# A minibinder against a bacterial HIT domain-containing protein

The target is a bacterial HIT domain-containing protein.

Target sequence: MDVVTIFEKIIKKEIPAEIVFENHNVLAFKDISPQASTHVLFIHKEKSTNINEMIEKNPTQISDIFKAIKEFTELEGIDQHGFRVVTNCGARAGQSVFYTHFHLLSGESFGNFGRA

Starting binder: PSAEDYELVLQLFGMHFEGRIDPEAREEAVAKIEEAIARGDVEEILRIFRENGAPPQYIEILEEILQ

Predicted structure:
């Protein structure tokens, strides 16, 4: 946690992002390079590096994230179309910012889970 | 641009590639951008982002970070 991440800058409003949902614990904003019609990143305002660290530090954060996802998808009607939630743990899994984040993807027919 | 600024550039570049499947293309592109950073070559950094399909919004953010 020694390196300042771009998501910390976004939380502090130091780098712009298109925020689509926010509550006390959670911030959600559009991915600038979307890979689906809906591509939103959900982050907890308490920093952790990845999902395993998040659970180790405070597993209540998982509930905060998924309650926020539930609320957002219901408000936007996304729950009726279906969606995928992805979190990558570690660089080899494709994690690019070492601040735990959850991709919400919708509006597409999504392909395979792992192998191209 | 400070060391922190260049670190944010690398993170922003990585975000563009997260979930994309070609790890060799990612590794090659990251190496190029690290070389440009070592030279302080801001124009090359921007060119690499454009060549890799980064939307105009990325370029705007990069210009603010790298000023």
């Amino acid at each position: 946690m020694d390196v300042v991440t771009i998501f910390e800058k976004i939380i502090k409003k130091e780098i712009p992002a298109e925020i689509v949902f926010e509550n006390h614990n959670v911030l959600a904003f559009k991915d600038i390079s979307p890979q689906a019609s809906t591509h939103v990143l959900f982050i907890h305002k308490e920093k952790s590096t990845n999902i395993n660290e998040m659970i180790e530090k405070n597993p209540t954060q998982i509930s905060d994230i998924f309650k926020a996802i539930k609320e957002f998808t219901e408000l936007e009607g996304i729950d009726q179309h279906g969606f995928r939630v992805v979190t990558n743990c570690g660089a080899r899994a494709g994690q690019s910012v070492f601040y735990t984040h959850f991709h919400l993807l919708s509006g597409e027919s999504f392909g395979n889970f792992g192998r191209a | 641009p400070s060391a922190e600024d260049y670190e944010l550039v690398l993170q922003l570049f990585g975000m563009h590639f997260e979930g994309r499947i070609d790890p060799e293309a990612r590794e090659e592109a990251v190496a190029k951008i690290e070389e440009a950073i070592a030279r302080g070559d801001v124009e090359e950094i921007l060119r690499i982002f454009r060549e890799n399909g980064a939307p105009p919004q990325y370029i705007e953010i990069l210009e603010e970070i790298l000023q």

All structures and outcomes here are computed predictions, not laboratory measurements.

## Helix 1 and the binder's loops

We begin with glycine in place of Glu7 and tyrosine in place of Pro55, which rest against the target's Val3 and Ser33, respectively. The variant is predicted to bind less strongly than the starting design, which remains our template, the best design so far. Gly7 makes no lasting contact, and Tyr55 meets target Pro34 instead. Glycine may loosen helix 1, but either mutation could be responsible.

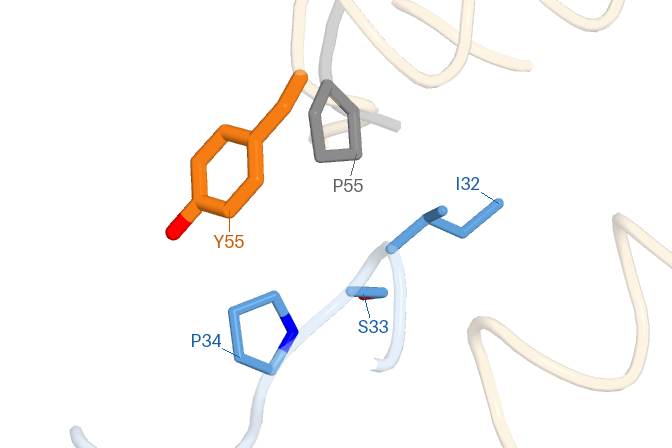
Tyrosine (orange) in place of Pro55 (gray), with target Ile32, Ser33 and Pro34 in blue. Dashes in these pictures mark polar contacts in a single prediction; the description keeps to bonds found in a majority of the models.

Next come serine in place of Glu18, threonine in place of Ile61 and leucine in place of Ile65. Glu18 hydrogen-bonds to the target's Asn88, Ser96, His101 and His103, and through its backbone to Gln35; both isoleucines graze the surface around target Ile15. These mutations are expected to weaken binding greatly, and no reliable pose emerges. Serine is probably too short for that polar network, though its effect is not isolated.

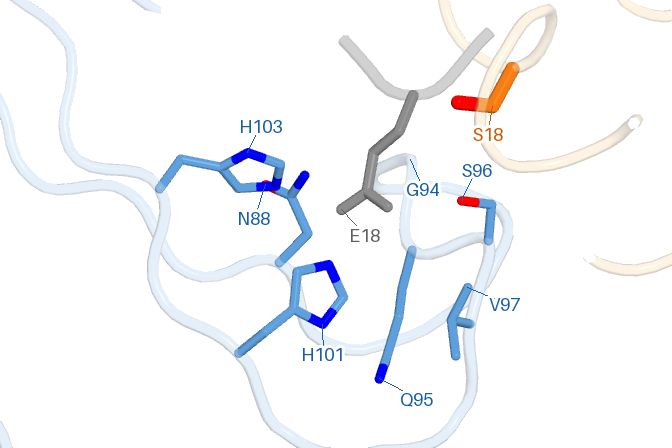
Serine in place of Glu18, near target Asn88, Ser96, His101 and His103.

Phenylalanine in place of Gln11 changes a residue that hydrogen-bonds to the target backbone at Val4 and Ile6 and leans on Thr5. Predicted affinity falls far below the template's, with no convincing bound arrangement. An aromatic ring cannot supply the amide's hydrogen bonds, which likely explains the loss.

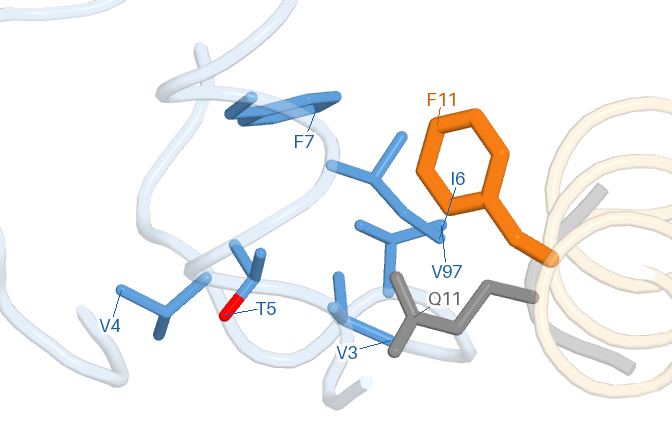
Phenylalanine in place of Gln11, beside target Val4, Thr5 and Ile6.

## Helix 4 and the Glu18 loop

Alanine in place of Leu62 trims a helix 4 residue with no persistent target contact. Modelled binding is stronger, and this becomes the template. Ala62 also stays off the target, while binder Leu8 gains contact with target Thr5. The helices may settle differently, but the contacts offer no direct explanation.

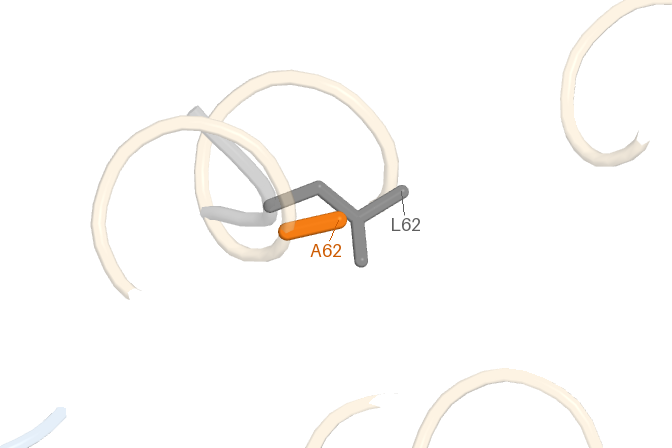
Alanine in place of Leu62, with no target residue near enough to show.

The next step puts leucine in place of Gly19, which brushes target Gln35, and phenylalanine in place of Glu64, which has no steady partner. Computed affinity is roughly maintained, and the template stands. Leu19 reaches target His103 and Leu105, and Phe64 skims target Glu14 and Ile15. However, binder Glu18 loses its backbone hydrogen bond to Gln35, perhaps cancelling the added packing.

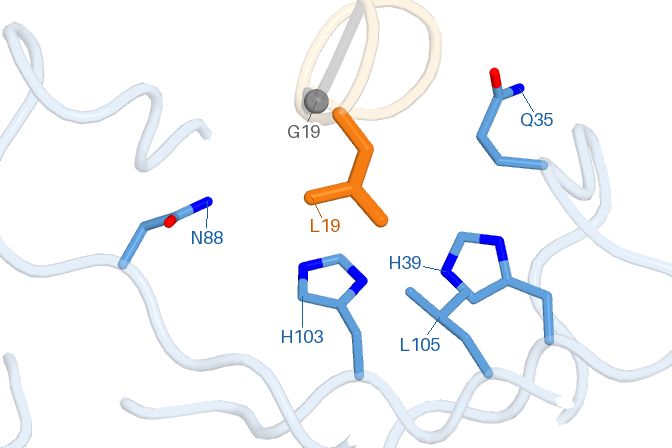
Leucine in place of Gly19, with target Gln35, His103 and Leu105.

Lysine in place of Gln57 alters a side chain lying against target Ile32. In the prediction, this variant seems to bind about as strongly as the template and is not kept. Lysine only grazes Ile32, suggesting that this contact contributes little.

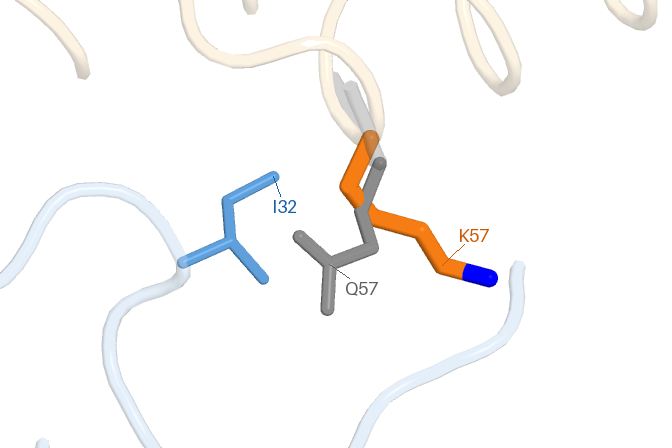
Lysine in place of Gln57, beside target Ile32.

Methionine in place of Gln57 offers the same target isoleucine a nonpolar neighbour. It is expected to leave binding much as it is, so glutamine stays. Methionine preserves the Ile32 contact, and the position appears tolerant of long, flexible side chains, whatever their polarity.

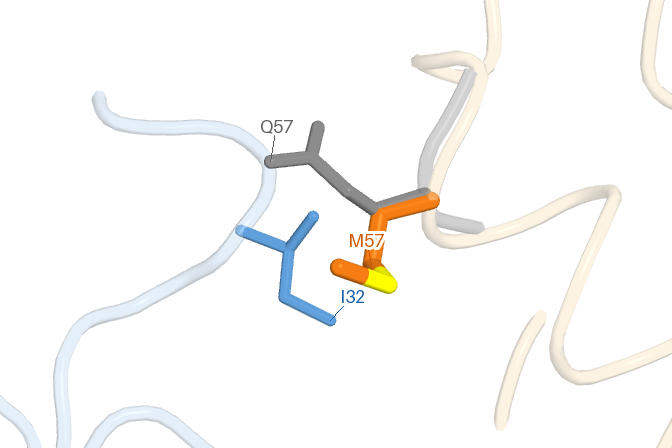
Methionine in place of Gln57, beside target Ile32.

## Around the target's Ile6 and histidines

Now we have leucine in place of Gln11 and tyrosine in place of Glu18, the residues that bond to the target's N-terminal backbone and its histidines, respectively. Predicted affinity drops sharply relative to the template, and the binder cannot be placed confidently. Leucine's side chain cannot hydrogen-bond, and tyrosine is bulky and uncharged, so both polar anchors may be disrupted.

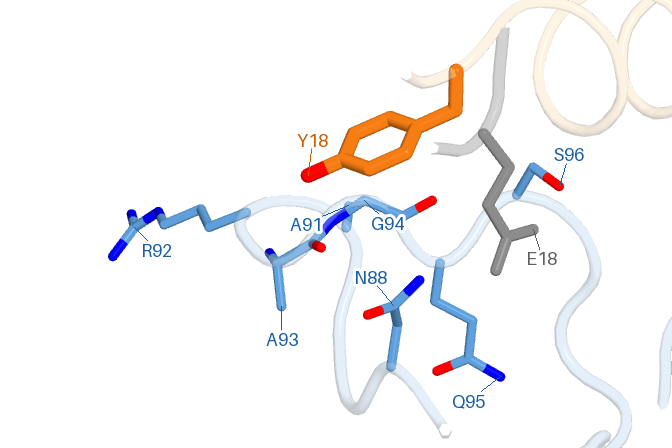
Tyrosine in place of Glu18, overlaid on the earlier design's pose, near target Asn88, Gly94, Gln95 and Ser96.

Lysine in place of Leu12 changes a helix 1 residue nestled against target Ile6. Modelled binding is much weaker, with no dependable pose. The likely cost is bringing a charge into a hydrophobic contact.

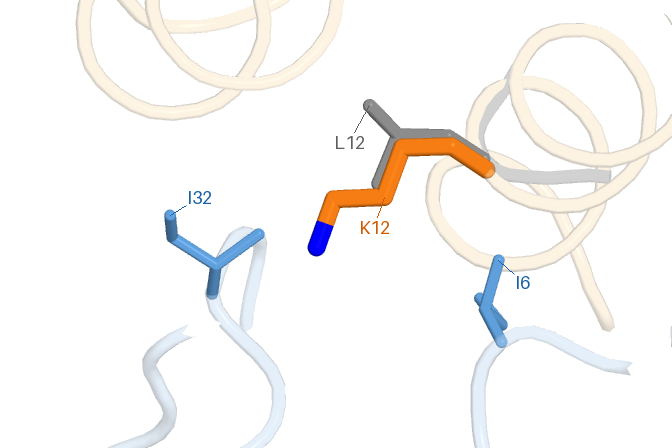
Lysine in place of Leu12, with target Ile6 and Ile32.

One turn away, tyrosine goes in place of Leu8, which touches the target's Thr5, Ile6 and Lys9. Computed affinity decreases steeply against the template, and the pose is again uncertain. A space that suits leucine may not accommodate a long, rigid ring.

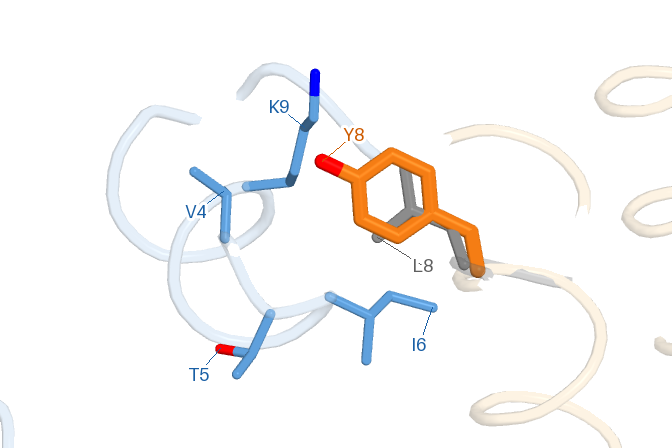
Tyrosine in place of Leu8, facing target Thr5, Ile6 and Lys9.

Methionine in place of Gln11 puts a side chain of similar length where the amide bonds to target Val4 and Ile6. The variant is predicted to bind far less strongly than the template. Met11 fits against target Thr5, Ile6 and Val97, but the hydrogen bonds vanish, and binder Glu4 loses contact with Val4. Together with the phenylalanine result, this suggests that packing cannot substitute for satisfying the target's backbone.

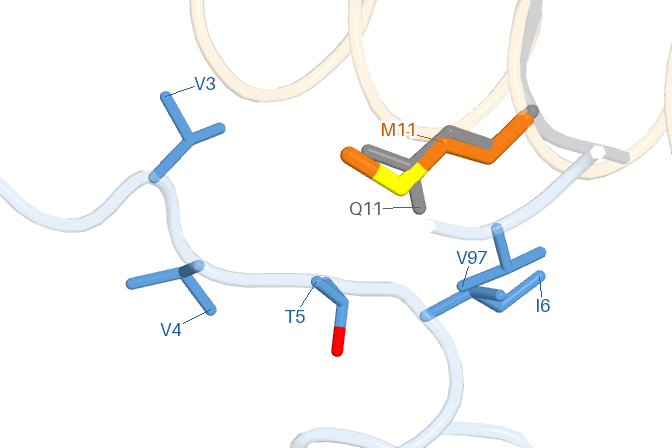
Methionine in place of Gln11, with target Val4, Thr5, Ile6 and Val97.

## Helix 2 and the interface rim

This step combines leucine in place of Pro23, which has no regular target contact, with phenylalanine in place of Tyr58, which lies on target Ile32 and Ser33. The pair is expected to improve binding and is carried forward. Leu23 meets target Arg92, Phe58 keeps Ile32, and binder Arg26 gains a hydrogen bond to the backbone of target Gly94. Recruiting helix 2 is a plausible reason, although removing a hydroxyl beside Ile32 may also help.

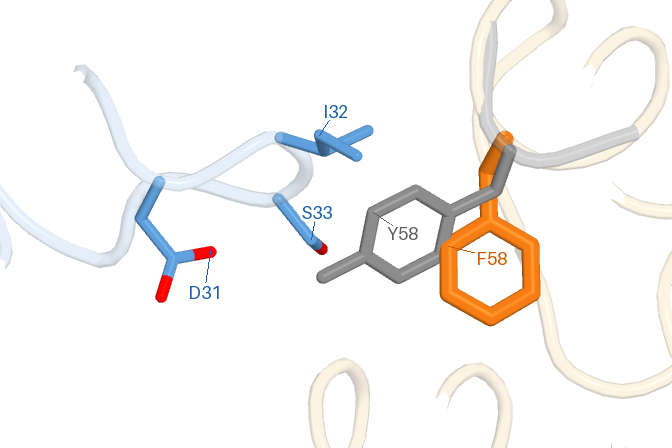
Phenylalanine in place of Tyr58, with target Asp31, Ile32 and Ser33.

Next are asparagine in place of Glu7, tyrosine in place of Val30 and alanine in place of Ile37. Of the old residues, only Glu7 consistently touches the target, at Val3. Predicted affinity rises, making this the new template. Asn7 brushes target Val3 and Val4, Tyr30 just reaches target Ser96, and Ala37 has no steady partner. These faint contacts neither explain the gain nor single out a mutation.

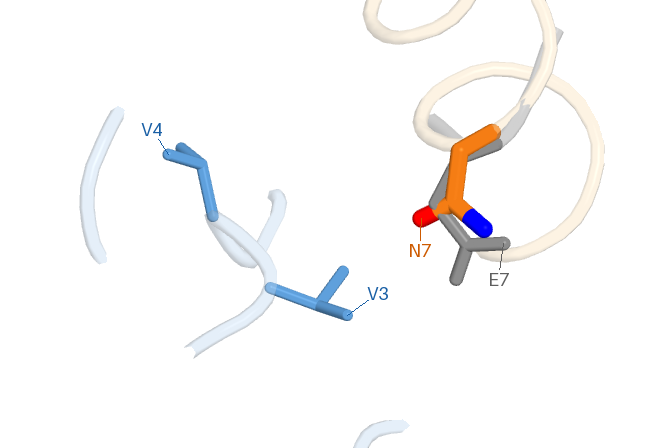
Asparagine in place of Glu7, near target Val3 and Val4.

## Beside the target's Gln35 and Val3

We then have glutamine in place of Asp5, methionine in place of Gly19 and leucine in place of Glu64. Gly19 lightly touches target Gln35, while the others make no sustained contact. Modelled binding is weaker than the template's. Met19 lies against target Gln35, His39, Val86 and His103, Leu64 meets target Pro16, and Gln5 remains unengaged. Meanwhile, binder Glu18 loses its backbone bond to Gln35 and binder Pro55 leaves target Ser33, losses that may outweigh the new packing.

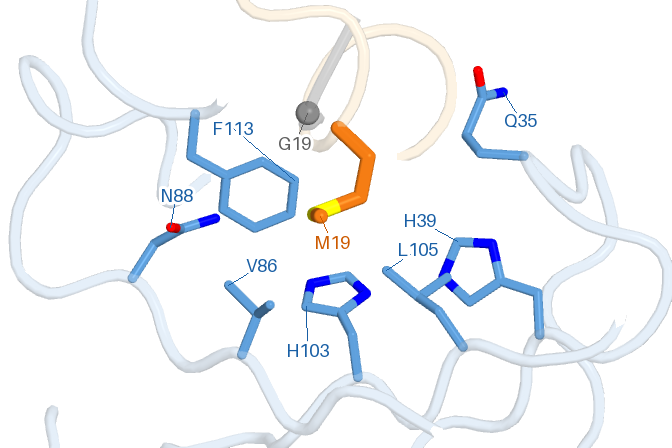
Methionine in place of Gly19, among target Gln35, His39, Val86, His103 and Phe113.

Methionine in place of Gly19 now comes alone, at the same spot beside target Gln35. Computed affinity decreases relative to the template. Met19 makes the same contacts and Glu18 loses the same bond, so this mutation is sufficient for a loss. Leucine also cost that bond, although its variant came out level; glycine may permit a loop shape that larger residues disturb.

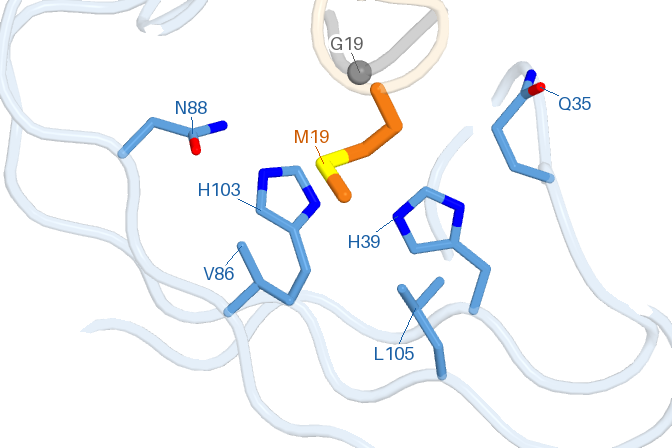
Methionine in place of Gly19, with target Gln35, His39, Val86 and His103.

Leucine in place of Asn7 changes a residue that skims target Val3 and Val4. In the model, the variant seems to bind less strongly than the template, so asparagine stays. Leu7 merely grazes Val3, perhaps leaving a greasy side chain exposed for little return.

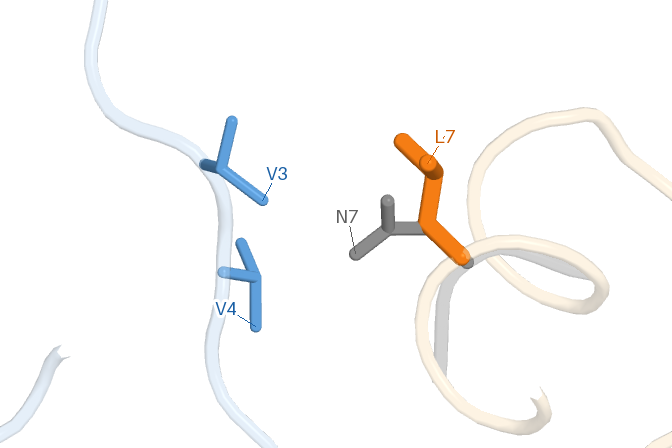
Leucine in place of Asn7, near target Val3 and Val4.

## The whole interface

The best design carries Asn7, Leu23, Tyr30, Ala37, Phe58 and Ala62. It is predicted to bind far better than the start, with a confidently modelled interface.

Final binder: PSAEDYNLVLQLFGMHFEGRIDLEAREEAYAKIEEAAARGDVEEILRIFRENGAPPQFIEIAEEILQ

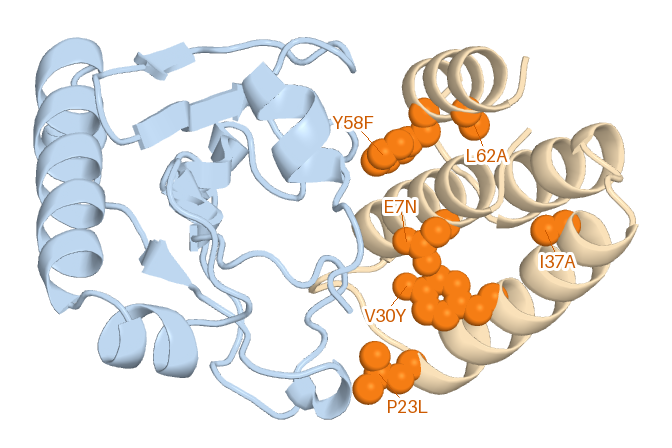
The final complex, with the target pale blue, the binder pale orange and side chains that differ from the start as orange spheres.

The predictions favor two polar anchors on the binder: glutamine at 11 for the backbone of target Val4 and Ile6, and glutamate at 18 for target Asn88, Ser96, His101 and His103, although Glu18 is never mutated alone. They also favor leucines at 8 and 12 against target Ile6. Binder Glu4, Met15 and His16, all untested, add a salt bridge to target Lys9, packing against Phe7 and Val97, and a hydrogen bond to Ser33, respectively.

At the rim, the favored binder sets Pro55 and Phe58 against target Ile32 and Ser33, and Leu23 against target Arg92, with Arg26 now bonding to the backbone of target Ala91. Alanine is preferred to leucine at binder position 62, and asparagine to leucine at 7, while 57 is permissive. The predictions argue against nonpolar residues at 11, lysine at 12, a bulky ring at 8, and giving up Gly19 for extra packing at the expense of Glu18's backbone hydrogen bond.